# An antibody Fv against an XRE family regulator

An asparagine in a loop of the target sits at the heart of this site, offering its amide side chain and nearby backbone for hydrogen bonds. The target is an XRE family transcriptional regulator from Eubacteriales, possibly just one domain of it. Nothing here is measured: structures and binding effects are all computed predictions.

Target sequence: MIELGEKLKALRTENHLRQDQVARLVNVEKSSISMYETGMRQPSYTTLVRLADVFNVTTDYLLGRKNSSPLDLSGLTAAEAEMINQLVASMTDKNRKLEELKR

Starting Fv: VH: QVQLVQSGAEVKKPGSSVKVSCKASGGSVAINMVSWVRQAPGQGLEWMGGIVRLFGTINYAQKFQGRVTITADESTSTAYMELSSLRSEDTAVYYCARLMFVFPSETDGVRTTIVIWGQGTTVTVSS VL: QSALTQPASVSASPGQSITISCTGTSSDVGLLAAVSWYQQHPGKAPKLLIFDVDKRESGVSHRFSGSKSGNTASLTISGLQAEDEADYYCASSINVGIMVFGTGTKVTVL

Predicted starting complex, target first:
Amino acid sequence: MIELGEKLKALRTENHLRQDQVARLVNVEKSSISMYETGMRQPSYTTLVRLADVFNVTTDYLLGRKNSSPLDLSGLTAAEAEMINQLVASMTDKNRKLEELKR
Amino acid sequence: QVQLVQSGAEVKKPGSSVKVSCKASGGSVAINMVSWVRQAPGQGLEWMGGIVRLFGTINYAQKFQGRVTITADESTSTAYMELSSLRSEDTAVYYCARLMFVFPSETDGVRTTIVIWGQGTTVTVSS
Amino acid sequence: QSALTQPASVSASPGQSITISCTGTSSDVGLLAAVSWYQQHPGKAPKLLIFDVDKRESGVSHRFSGSKSGNTASLTISGLQAEDEADYYCASSINVGIMVFGTGTKVTVL
């Protein structure tokens, strides 16, 4: 996502870090950080969690999930939209099960 | 704008425990890199311990080892510091503080620096 | 042992420059890694001024500068103003998430 890449660059600059320093913290190549920031590549789930830890922000913030607007699926193919729906359902089901265990 | 909001002042008896909370506000902020620092009346700043989740570490100053417990609740963006077996000399203002990573040129490895401080929580220990 | 030593107080007239030293012990050569400086006005939380020896935090006046030579870091305040009257602390990051503070310096503007 281009929006993720823009957030990562802004956060890196605000934290006074170079791309190679972020890469070292999250255990990837420097070129990977450059690709994430330009939107040419998306980080793996594991790398995304580590990026959130580096910048002391939530993964929801990086993904834009808690901000105002509904998820815009208009640019996706039908197969891509179905994959997103399945991911949301899986995460929602996991959260519901965790809440049931809190008694 | 990131803010750290701490729980209110506490008055405690010797031998009891206190648990101070520190909530990150501003919508986007996690509480996965934090230090706790205290300041007795008229005294200087004293580091107590901290968490750096990226490295899986929780560290305590030796002076407080065994009496202090630092935890964080990611779901509520809240860190906690609990100090047990309180004594009158534990009377102080207790601060939580947000950390950032620093790569100093003169040493190998990464370090951390406090960038934002909470407003402080006064804990008074008296009989 | 208290890890970092600062002078207890420093005073000067408005417009003058002052320097606050922050010294580690000889056995703690690495103790002065990632030196930071904090300003604390009475009744207030500390505020970051300088990190990583000489880097100024956003919004901090250019009158504040940091340096390091050997086992001593220094904070310099040029063009001293009344609002600079406060306590000043250095700190060093011994390791990730581990730090030590200096003894503190009270700055008085005459």
């Amino acid at each position: 996502m281009i929006e993720l890449g823009e957030k990562l660059k802004a956060l890196r600059t605000e934290n006074h870090l170079r791309q190679d320093q972020v890469a070292r913290l999250v255990n990837v190549e420097k070129s990977s950080i450059s690709m994430y920031e330009t939107g040419m590549r998306q980080p793996s789930y594991t790398t995304l969690v580590r990026l959130a830890d580096v910048f002391n922000v939530t993964t929801d913030y990086l993904l834009g999930r808690k901000n105002s607007s509904p998820l815009d699926l208009s640019g996706l193919t039908a197969a891509e939209a179905e994959m997103i729906n399945q991911l949301v359902a899986s995460m929602t089901d996991k959260n519901r099960k965790l809440e049931e265990l809190k008694r | 704008q990131v803010q750290l909001v701490q729980s209110g002042a506490e008055v405690k008896k010797p031998g009891s425990s206190v648990k101070v909370s520190c909530k990150a506000s501003g919508g986007s902020v996690a509480i996965n890199m934090v230090s706790w620092v205290r300041q007795a009346p008229g005294q200087g700043l004293e580091w107590m311990g901290g968490i750096v989740r990226l490295f899986g570490t929780i560290n305590y100053a030796q002076k407080f080892q065994g009496r202090v417990t630092i935890t964080a609740d990611e779901s509520t963006s809240t860190a906690y510091m609990e100090l047990s077996s309180l004594r009158s000399e534990d009377t102080a203002v207790y601060y939580c503080a947000r950390l950032m990573f620093v790569f100093p040129s003169e040493t190998d490895g990464v370090r951390t620096t406090i960038v934002i401080w909470g407003q402080g929580t006064t804990v008074t220990v008296s009989s | 042992q208290s890890a970092l030593t600062q002078p207890a107080s420093v005073s000067a007239s408005p417009g003058q420059s002052i320097t606050i030293s922050c010294t580690g012990t000889s056995s703690d050569v690495g103790l002065l890694a990632a030196v930071s400086w904090y300003q604390q006005h009475p009744g207030k939380a500390p505020k970051l001024l300088i990190f990583d020896v000489d880097k100024r935090e956003s919004g901090v006046s250019h009158r504040f500068s940091g340096s390091k030579s050997g086992n001593t870091a220094s904070l310099t305040i040029s063009g001293l103003q009344a609002e600079d009257e406060a306590d000043y602390y250095c700190a060093s990051s011994i390791n990730v998430g581990i730090m030590v503070f200096g003894t503190g310096t009270k700055v008085t503007v005459l």

Numbering is sequential along each chain. The asparagine is target Asn56, met by CDR-H1 and heavy-chain Arg98. Target Asp53 pairs with heavy-chain Arg53, and a hydrophobic patch around target Leu25 lies against heavy-chain Leu54, Phe55, Phe101 and Phe103. Light-chain Phe51 touches target His16. Each variant is made from, and compared with, the best design so far, called the working design.

## Target Asp53 and the Leu25 patch

The first variant changes heavy-chain Arg53 to Tyr, Arg98 to Gln and Phe103 to Leu, and is predicted to bind far less readily. It cannot be placed reliably, so its contacts are unknown. The substitutions remove the charge paired with target Asp53, an arginine bonded to the backbone of target Phe55 and Asn56, and a ring lying across target Leu17, Gln21, Arg24 and Leu25. Any of these could matter.

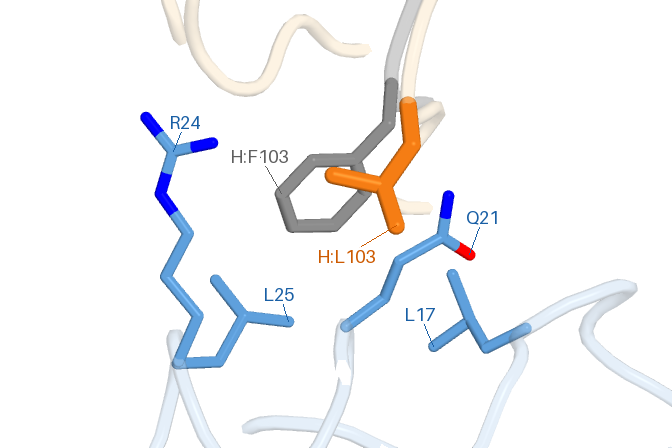
Heavy-chain Phe103 to Leu, laid onto the earlier pose by target Leu17, Gln21, Arg24 and Leu25, with the old side chain gray, the new one orange and the target blue. The close-ups each come from a single predicted structure, whose polar contacts are dashed; some don't hold up in repeat predictions, and the text doesn't count them.

Introducing heavy-chain Arg53 to Lys alone leaves predicted affinity about unchanged. Lysine keeps the salt bridge to target Asp53, which suggests that either long, positive side chain serves. The working design retains arginine.

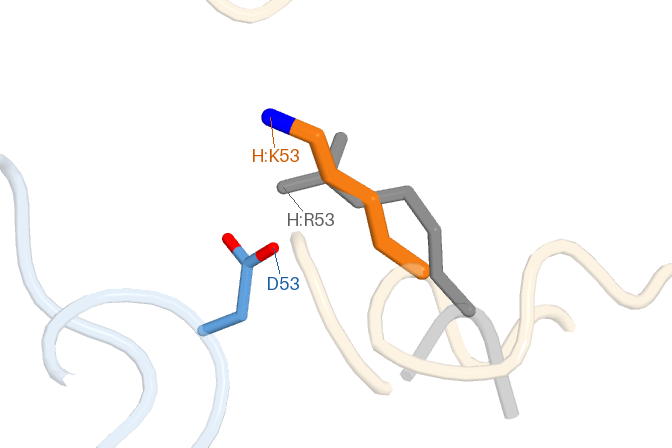
Heavy-chain Arg53 to Lys beside target Asp53.

After heavy-chain Asn32 to Asp in CDR-H1, the Fv is predicted to bind more loosely. Asn32 hydrogen-bonds to target Asp53 and Asn56. The variant's pose is uncertain, but replacing a hydrogen-bond donor with a negative charge beside Asp53 is a plausible cost.

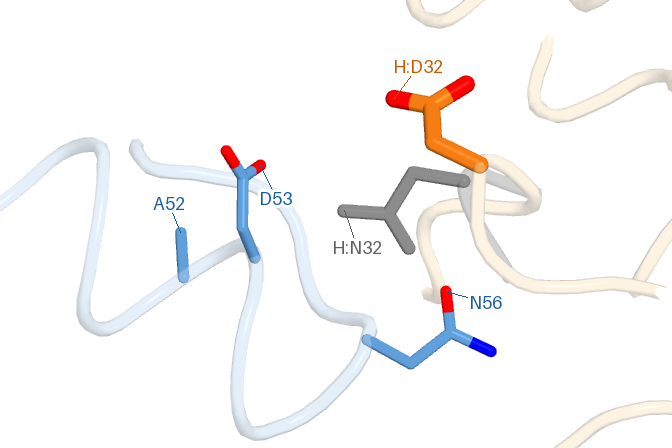
Heavy-chain Asn32 to Asp near target Ala52, Asp53 and Asn56.

Heavy-chain Phe101 to Pro in CDR-H3 weakens predicted affinity. Phenylalanine covers target Leu25 and Val54, whereas proline reaches only Leu25, and heavy-chain Phe55 also loses Leu25. A new backbone bond from heavy-chain Leu99 to target Asn56 apparently cannot make up for the reduced hydrophobic cover.

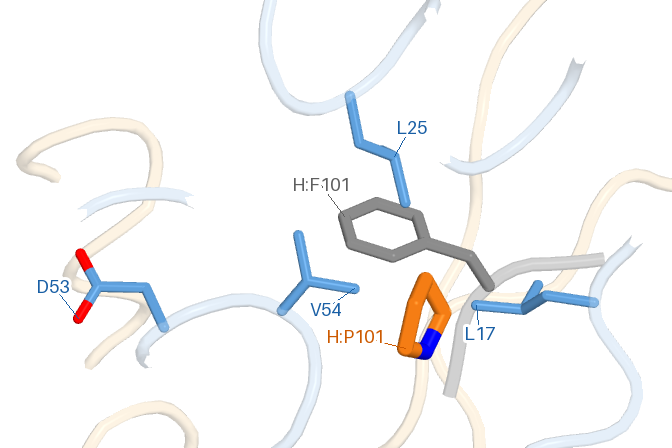
Heavy-chain Phe101 to Pro among target Leu17, Leu25, Asp53 and Val54.

## Target Asn15 and Asn56

With heavy-chain Met100 to Arg in CDR-H3, modelled binding is better. Methionine rests against target His16, while arginine lies against Asn15; heavy-chain Ala30 also loses some contact with target Asn56. Arginine may suit this polar edge, which includes target Glu14, although no salt bridge appears. This becomes the working design.

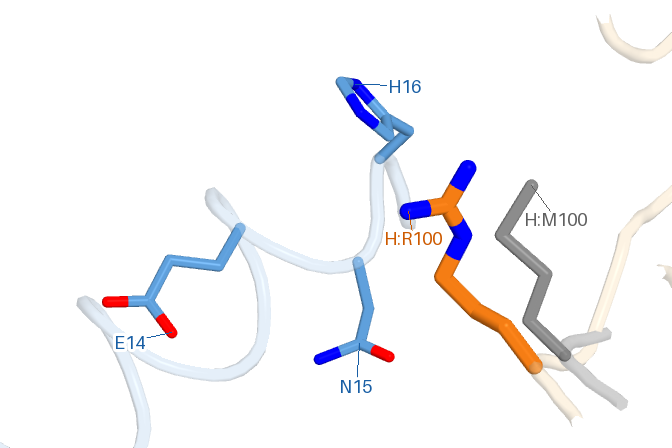
Heavy-chain Met100 to Arg near target Glu14, Asn15 and His16.

The heavy-chain Met33 to Asn variant is predicted to bind more strongly than the working design. Methionine leans on target Asn56 and hydrogen-bonds to it only through its backbone. Asparagine keeps that bond and adds side-chain bonds to Asn56 and the backbone of target Asp53, the likely source of the gain.

Nearby, heavy-chain Leu99 gains a backbone bond to target Asn56, while heavy-chain Asn32 trades its own for a bond to the backbone of target Ala52. Asn33 is carried forward with Arg100.

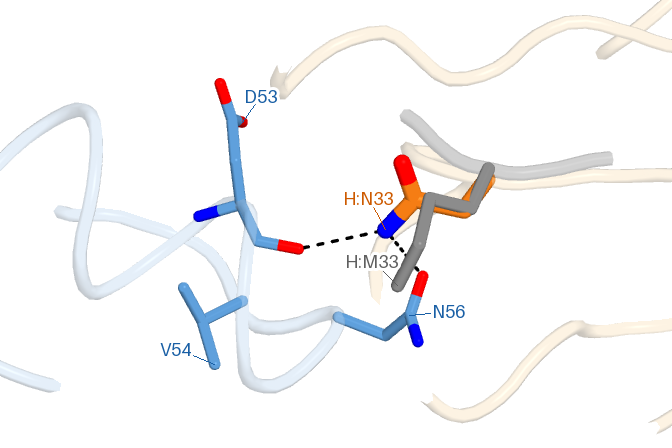
Heavy-chain Met33 to Asn beside target Asp53, Val54 and Asn56.

## CDR-H1 and other binder positions

Carrying heavy-chain Ala30 to Gly with light-chain Lys55 to Thr and Val96 to Pro, the Fv is expected to bind about as before. Glycine gives up alanine's contact with target Val57 but keeps the backbone bond to Asn56, so the methyl group seems dispensable. Neither light-chain position makes steady contact before or after, and none of these changes is kept.

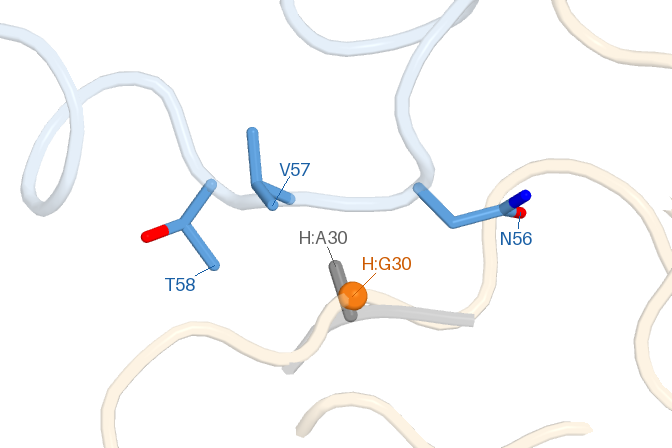
Heavy-chain Ala30 to Gly by target Asn56, Val57 and Thr58, with the old binder laid onto the new pose.

Introducing heavy-chain Asn32 to Ile, Leu54 to Gln and Phe101 to Trp sharply decreases predicted affinity. Isoleucine cannot make the side-chain bonds to target Ala52 and Asp53. In CDR-H2, Leu54 touches target Leu25, Arg50, Asp53 and Val54, but polar glutamine keeps only Val54. Tryptophan preserves the ring's contacts and adds a bond to the Val54 backbone. The losses may explain the drop, but no single substitution can be blamed.

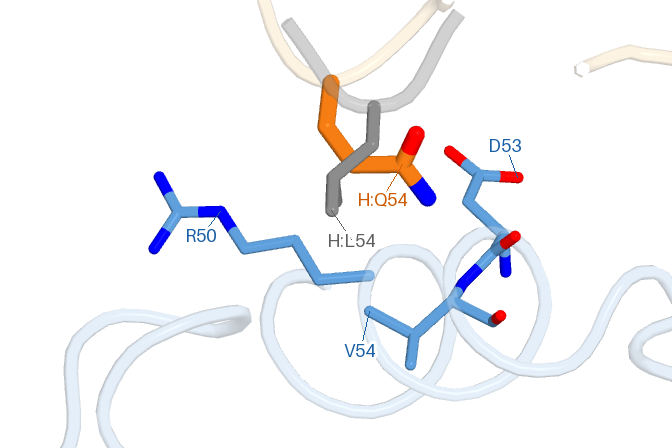
Heavy-chain Leu54 to Gln by target Arg50, Asp53 and Val54, with the old binder laid onto the new pose.

After heavy-chain Ala30 to Gly, Phe101 to Pro and Arg111 to Gly, the Fv is expected to bind much more loosely. Proline again misses target Val54, and position 111 has no steady contact either way. CDR-H1 also loosens: Gly30 only grazes the target, heavy-chain Ser28 loses its bond to target Thr58, and heavy-chain Asn33 loses its side-chain bond to target Asn56. Pro101 is a suspect, given its earlier result, though its share here is unknown.

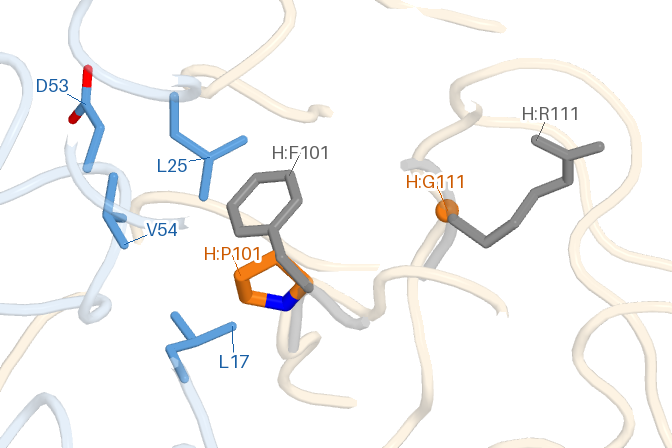
Heavy-chain Phe101 to Pro and Arg111 to Gly, with target Leu17, Leu25, Asp53 and Val54.

Heavy-chain Val29 to Ser leaves predicted affinity essentially as it is. Both side chains merely brush the target around Asn56 and Thr58, so little seems to depend on the valine. The working design is unchanged.

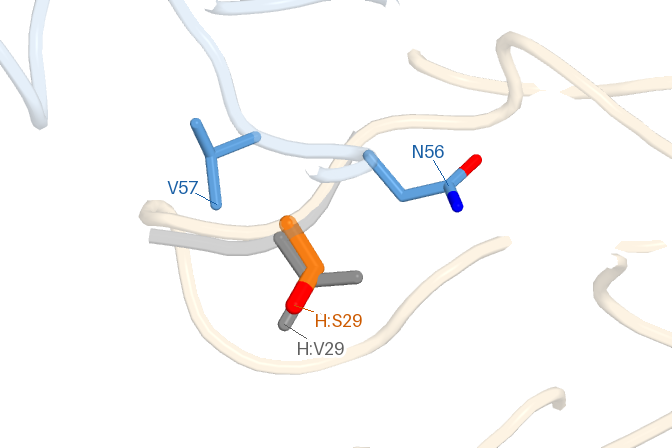
Heavy-chain Val29 to Ser near target Asn56 and Val57.

With heavy-chain Asn32 to Asp, now alongside Asn33 and Arg100, modelled binding is far worse. Aspartate loses the hydrogen bonds to target Ala52 and Asp53 and holds its negative charge close to Asp53. Repulsion in place of a hydrogen bond would account for both results with this substitution.

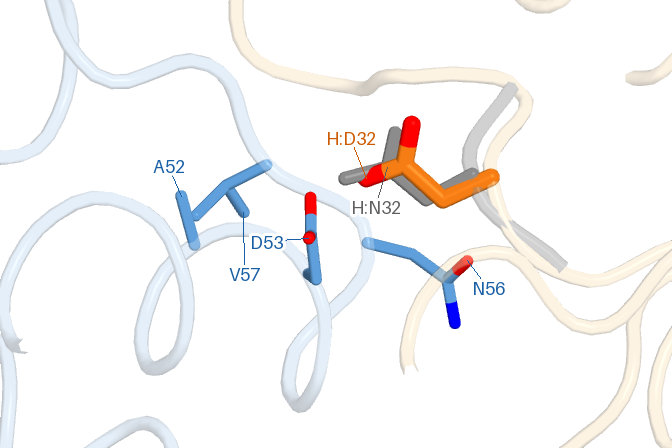
Heavy-chain Asn32 to Asp among target Ala52, Asp53, Asn56 and Val57.

The heavy-chain Val29 to Phe variant is predicted to bind less strongly than the working design. The ring settles against target Val57, where valine makes only glancing contact with the loop. The contacts do not explain the loss, though bulk may be awkward at a position that tolerates serine.

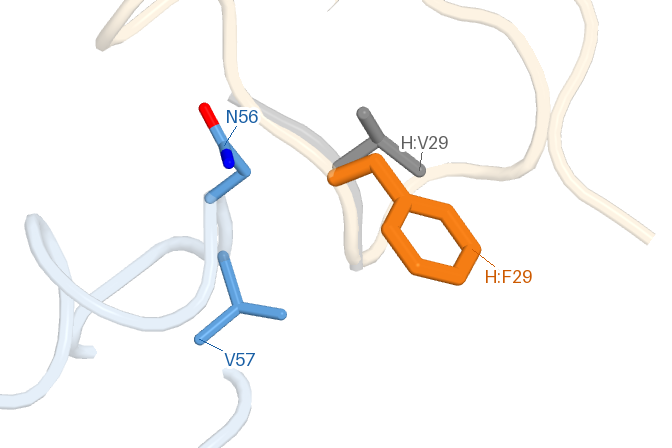
Heavy-chain Val29 to Phe near target Asn56 and Val57.

## The heavy-chain loops across the site

Carrying heavy-chain Val110 to Met in CDR-H3, the Fv is expected to bind less readily. Valine touches target Leu25, and methionine extends to Arg24 as well. The extra contact brings no predicted benefit, perhaps because a long, flexible side chain is costlier to hold in place.

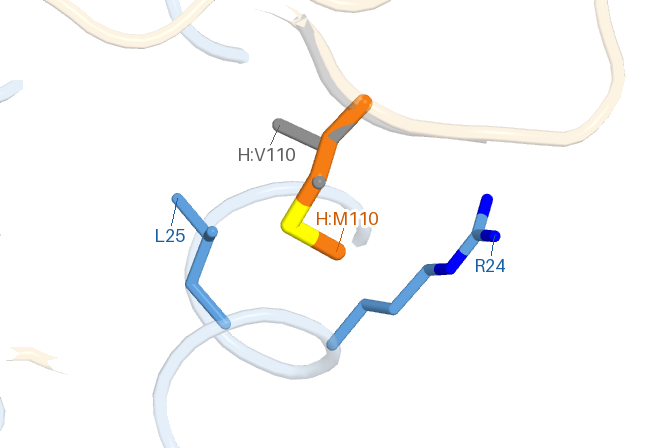
Heavy-chain Val110 to Met beside target Arg24 and Leu25.

Introducing heavy-chain Arg100 to Lys greatly decreases predicted affinity. Arginine lies against target Asn15, while lysine only skims Asn15 and His16. Since the charge is unchanged, arginine's reach and flat guanidinium group probably underlie its advantage over both lysine and methionine.

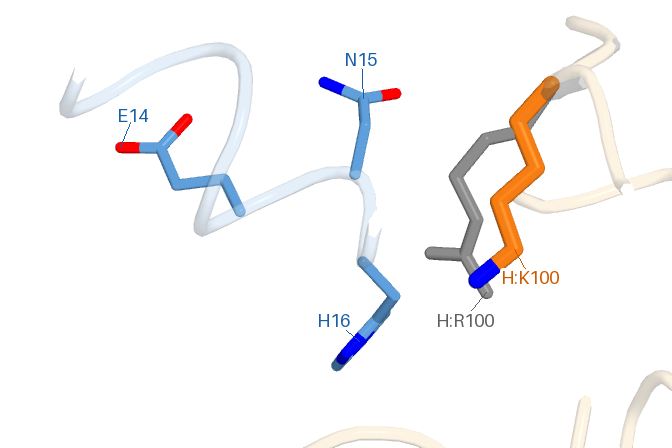
Heavy-chain Arg100 to Lys near target Glu14, Asn15 and His16.

After heavy-chain Leu54 to Ile, Arg98 to Lys and Phe101 to Ser, the Fv is predicted to bind far more loosely. No dependable pose emerges. The substitutions reshape one hydrophobic contact with target Leu25 and Val54, remove another, and alter the side chain bonded to the backbone of target Phe55. Their effects cannot be separated.

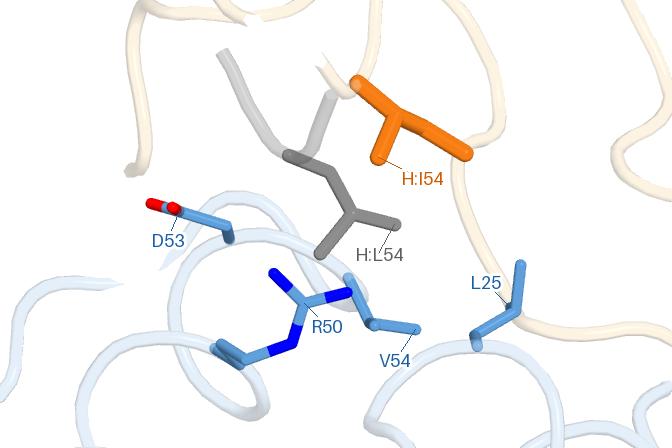
Heavy-chain Leu54 to Ile, laid onto the earlier pose by target Leu25, Arg50, Asp53 and Val54.

Heavy-chain Gly109 to Asp in CDR-H3 makes little difference to predicted affinity. An acid could in principle pair with target Arg24, but aspartate, like glycine, hardly reaches it. Gly109 stays.

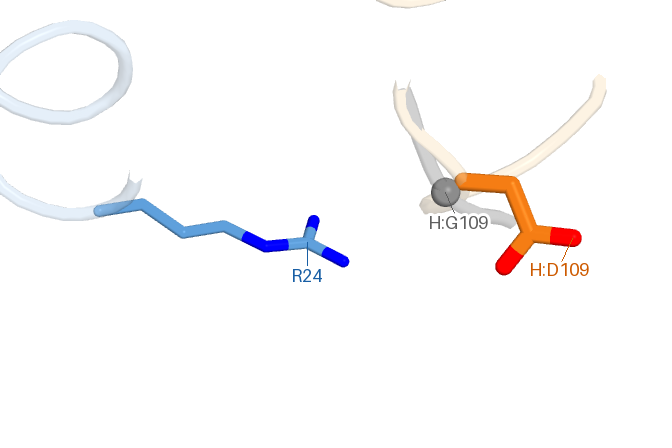
Heavy-chain Gly109 to Asp near target Arg24.

With heavy-chain Arg53 to His, modelled binding is worse. Histidine still touches target Asp53, but a hydrogen bond replaces the salt bridge. As histidine is shorter and mostly neutral, and lysine is tolerated, this position appears to prefer a long, positive side chain.

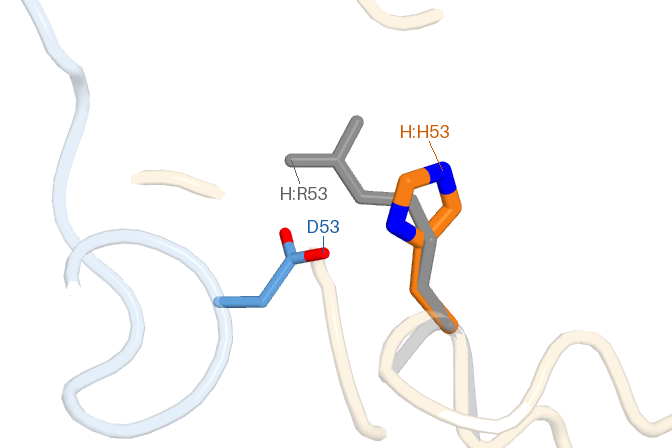
Heavy-chain Arg53 to His beside target Asp53, with the old binder laid onto the new pose.

The variant combining heavy-chain Val29 to Ser, Ala30 to Gly and Val110 to Pro is predicted to bind more strongly than the working design. Ser29 stays peripheral, Gly30 keeps the backbone bond to target Asn56 without touching Val57, and Pro110 takes over valine's contact with target Leu25. Heavy-chain Asn32 and Arg98 lose their bonds to the backbone of target Ala52 and Phe55, respectively.

These contacts do not explain the gain. Proline may steady CDR-H3, but it is never tried alone, so the credit goes to the combination. All three substitutions are kept.

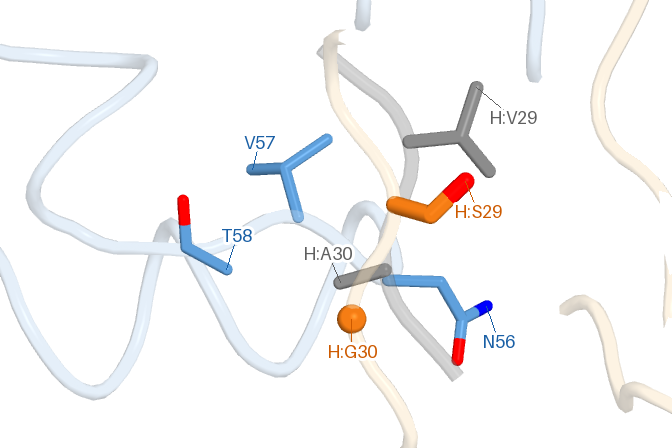
Heavy-chain Ala30 to Gly and Val29 to Ser by target Asn56, Val57 and Thr58.

## The complete interface

This last variant is the best overall, with a confidently modelled interface and much stronger predicted binding than the start. Its new residues are heavy-chain Ser29, Gly30, Asn33, Arg100 and Pro110.

Final Fv: VH: QVQLVQSGAEVKKPGSSVKVSCKASGGSSGINNVSWVRQAPGQGLEWMGGIVRLFGTINYAQKFQGRVTITADESTSTAYMELSSLRSEDTAVYYCARLRFVFPSETDGPRTTIVIWGQGTTVTVSS VL: QSALTQPASVSASPGQSITISCTGTSSDVGLLAAVSWYQQHPGKAPKLLIFDVDKRESGVSHRFSGSKSGNTASLTISGLQAEDEADYYCASSINVGIMVFGTGTKVTVL

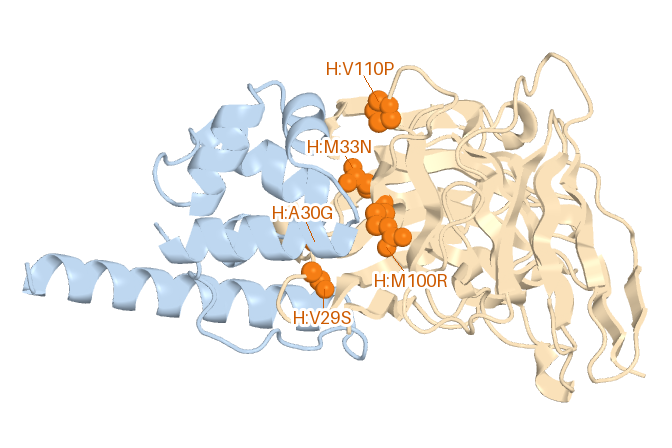
The final complex, with the target pale blue, the binder pale orange and the side chains that differ from the start as orange spheres.

## What the target wants

The predictions favor hydrogen-bond partners around target Asn56 and Asp53: asparagines at heavy-chain 32 and 33, supported by Arg98 and the backbone at heavy-chain 28, 30 and 99. They also favor arginine or lysine at heavy-chain 53, although the final model shows Arg53 touching Asp53 without a salt bridge. Against target Asn15, arginine is the preferred residue at heavy-chain 100.

The patch around target Leu25 and Val54 appears to want hydrophobic cover, with phenylalanine at heavy-chain 101 and compact proline or valine at 110. Heavy-chain Leu54 and Phe103 complete that cover, though they, like Arg98, are only varied in combinations. Small residues fit at heavy-chain 29 and 30.

The predictions argue against an acid at heavy-chain 32, histidine at 53, lysine at 100, proline at 101, and larger side chains such as phenylalanine at 29 or methionine at 110.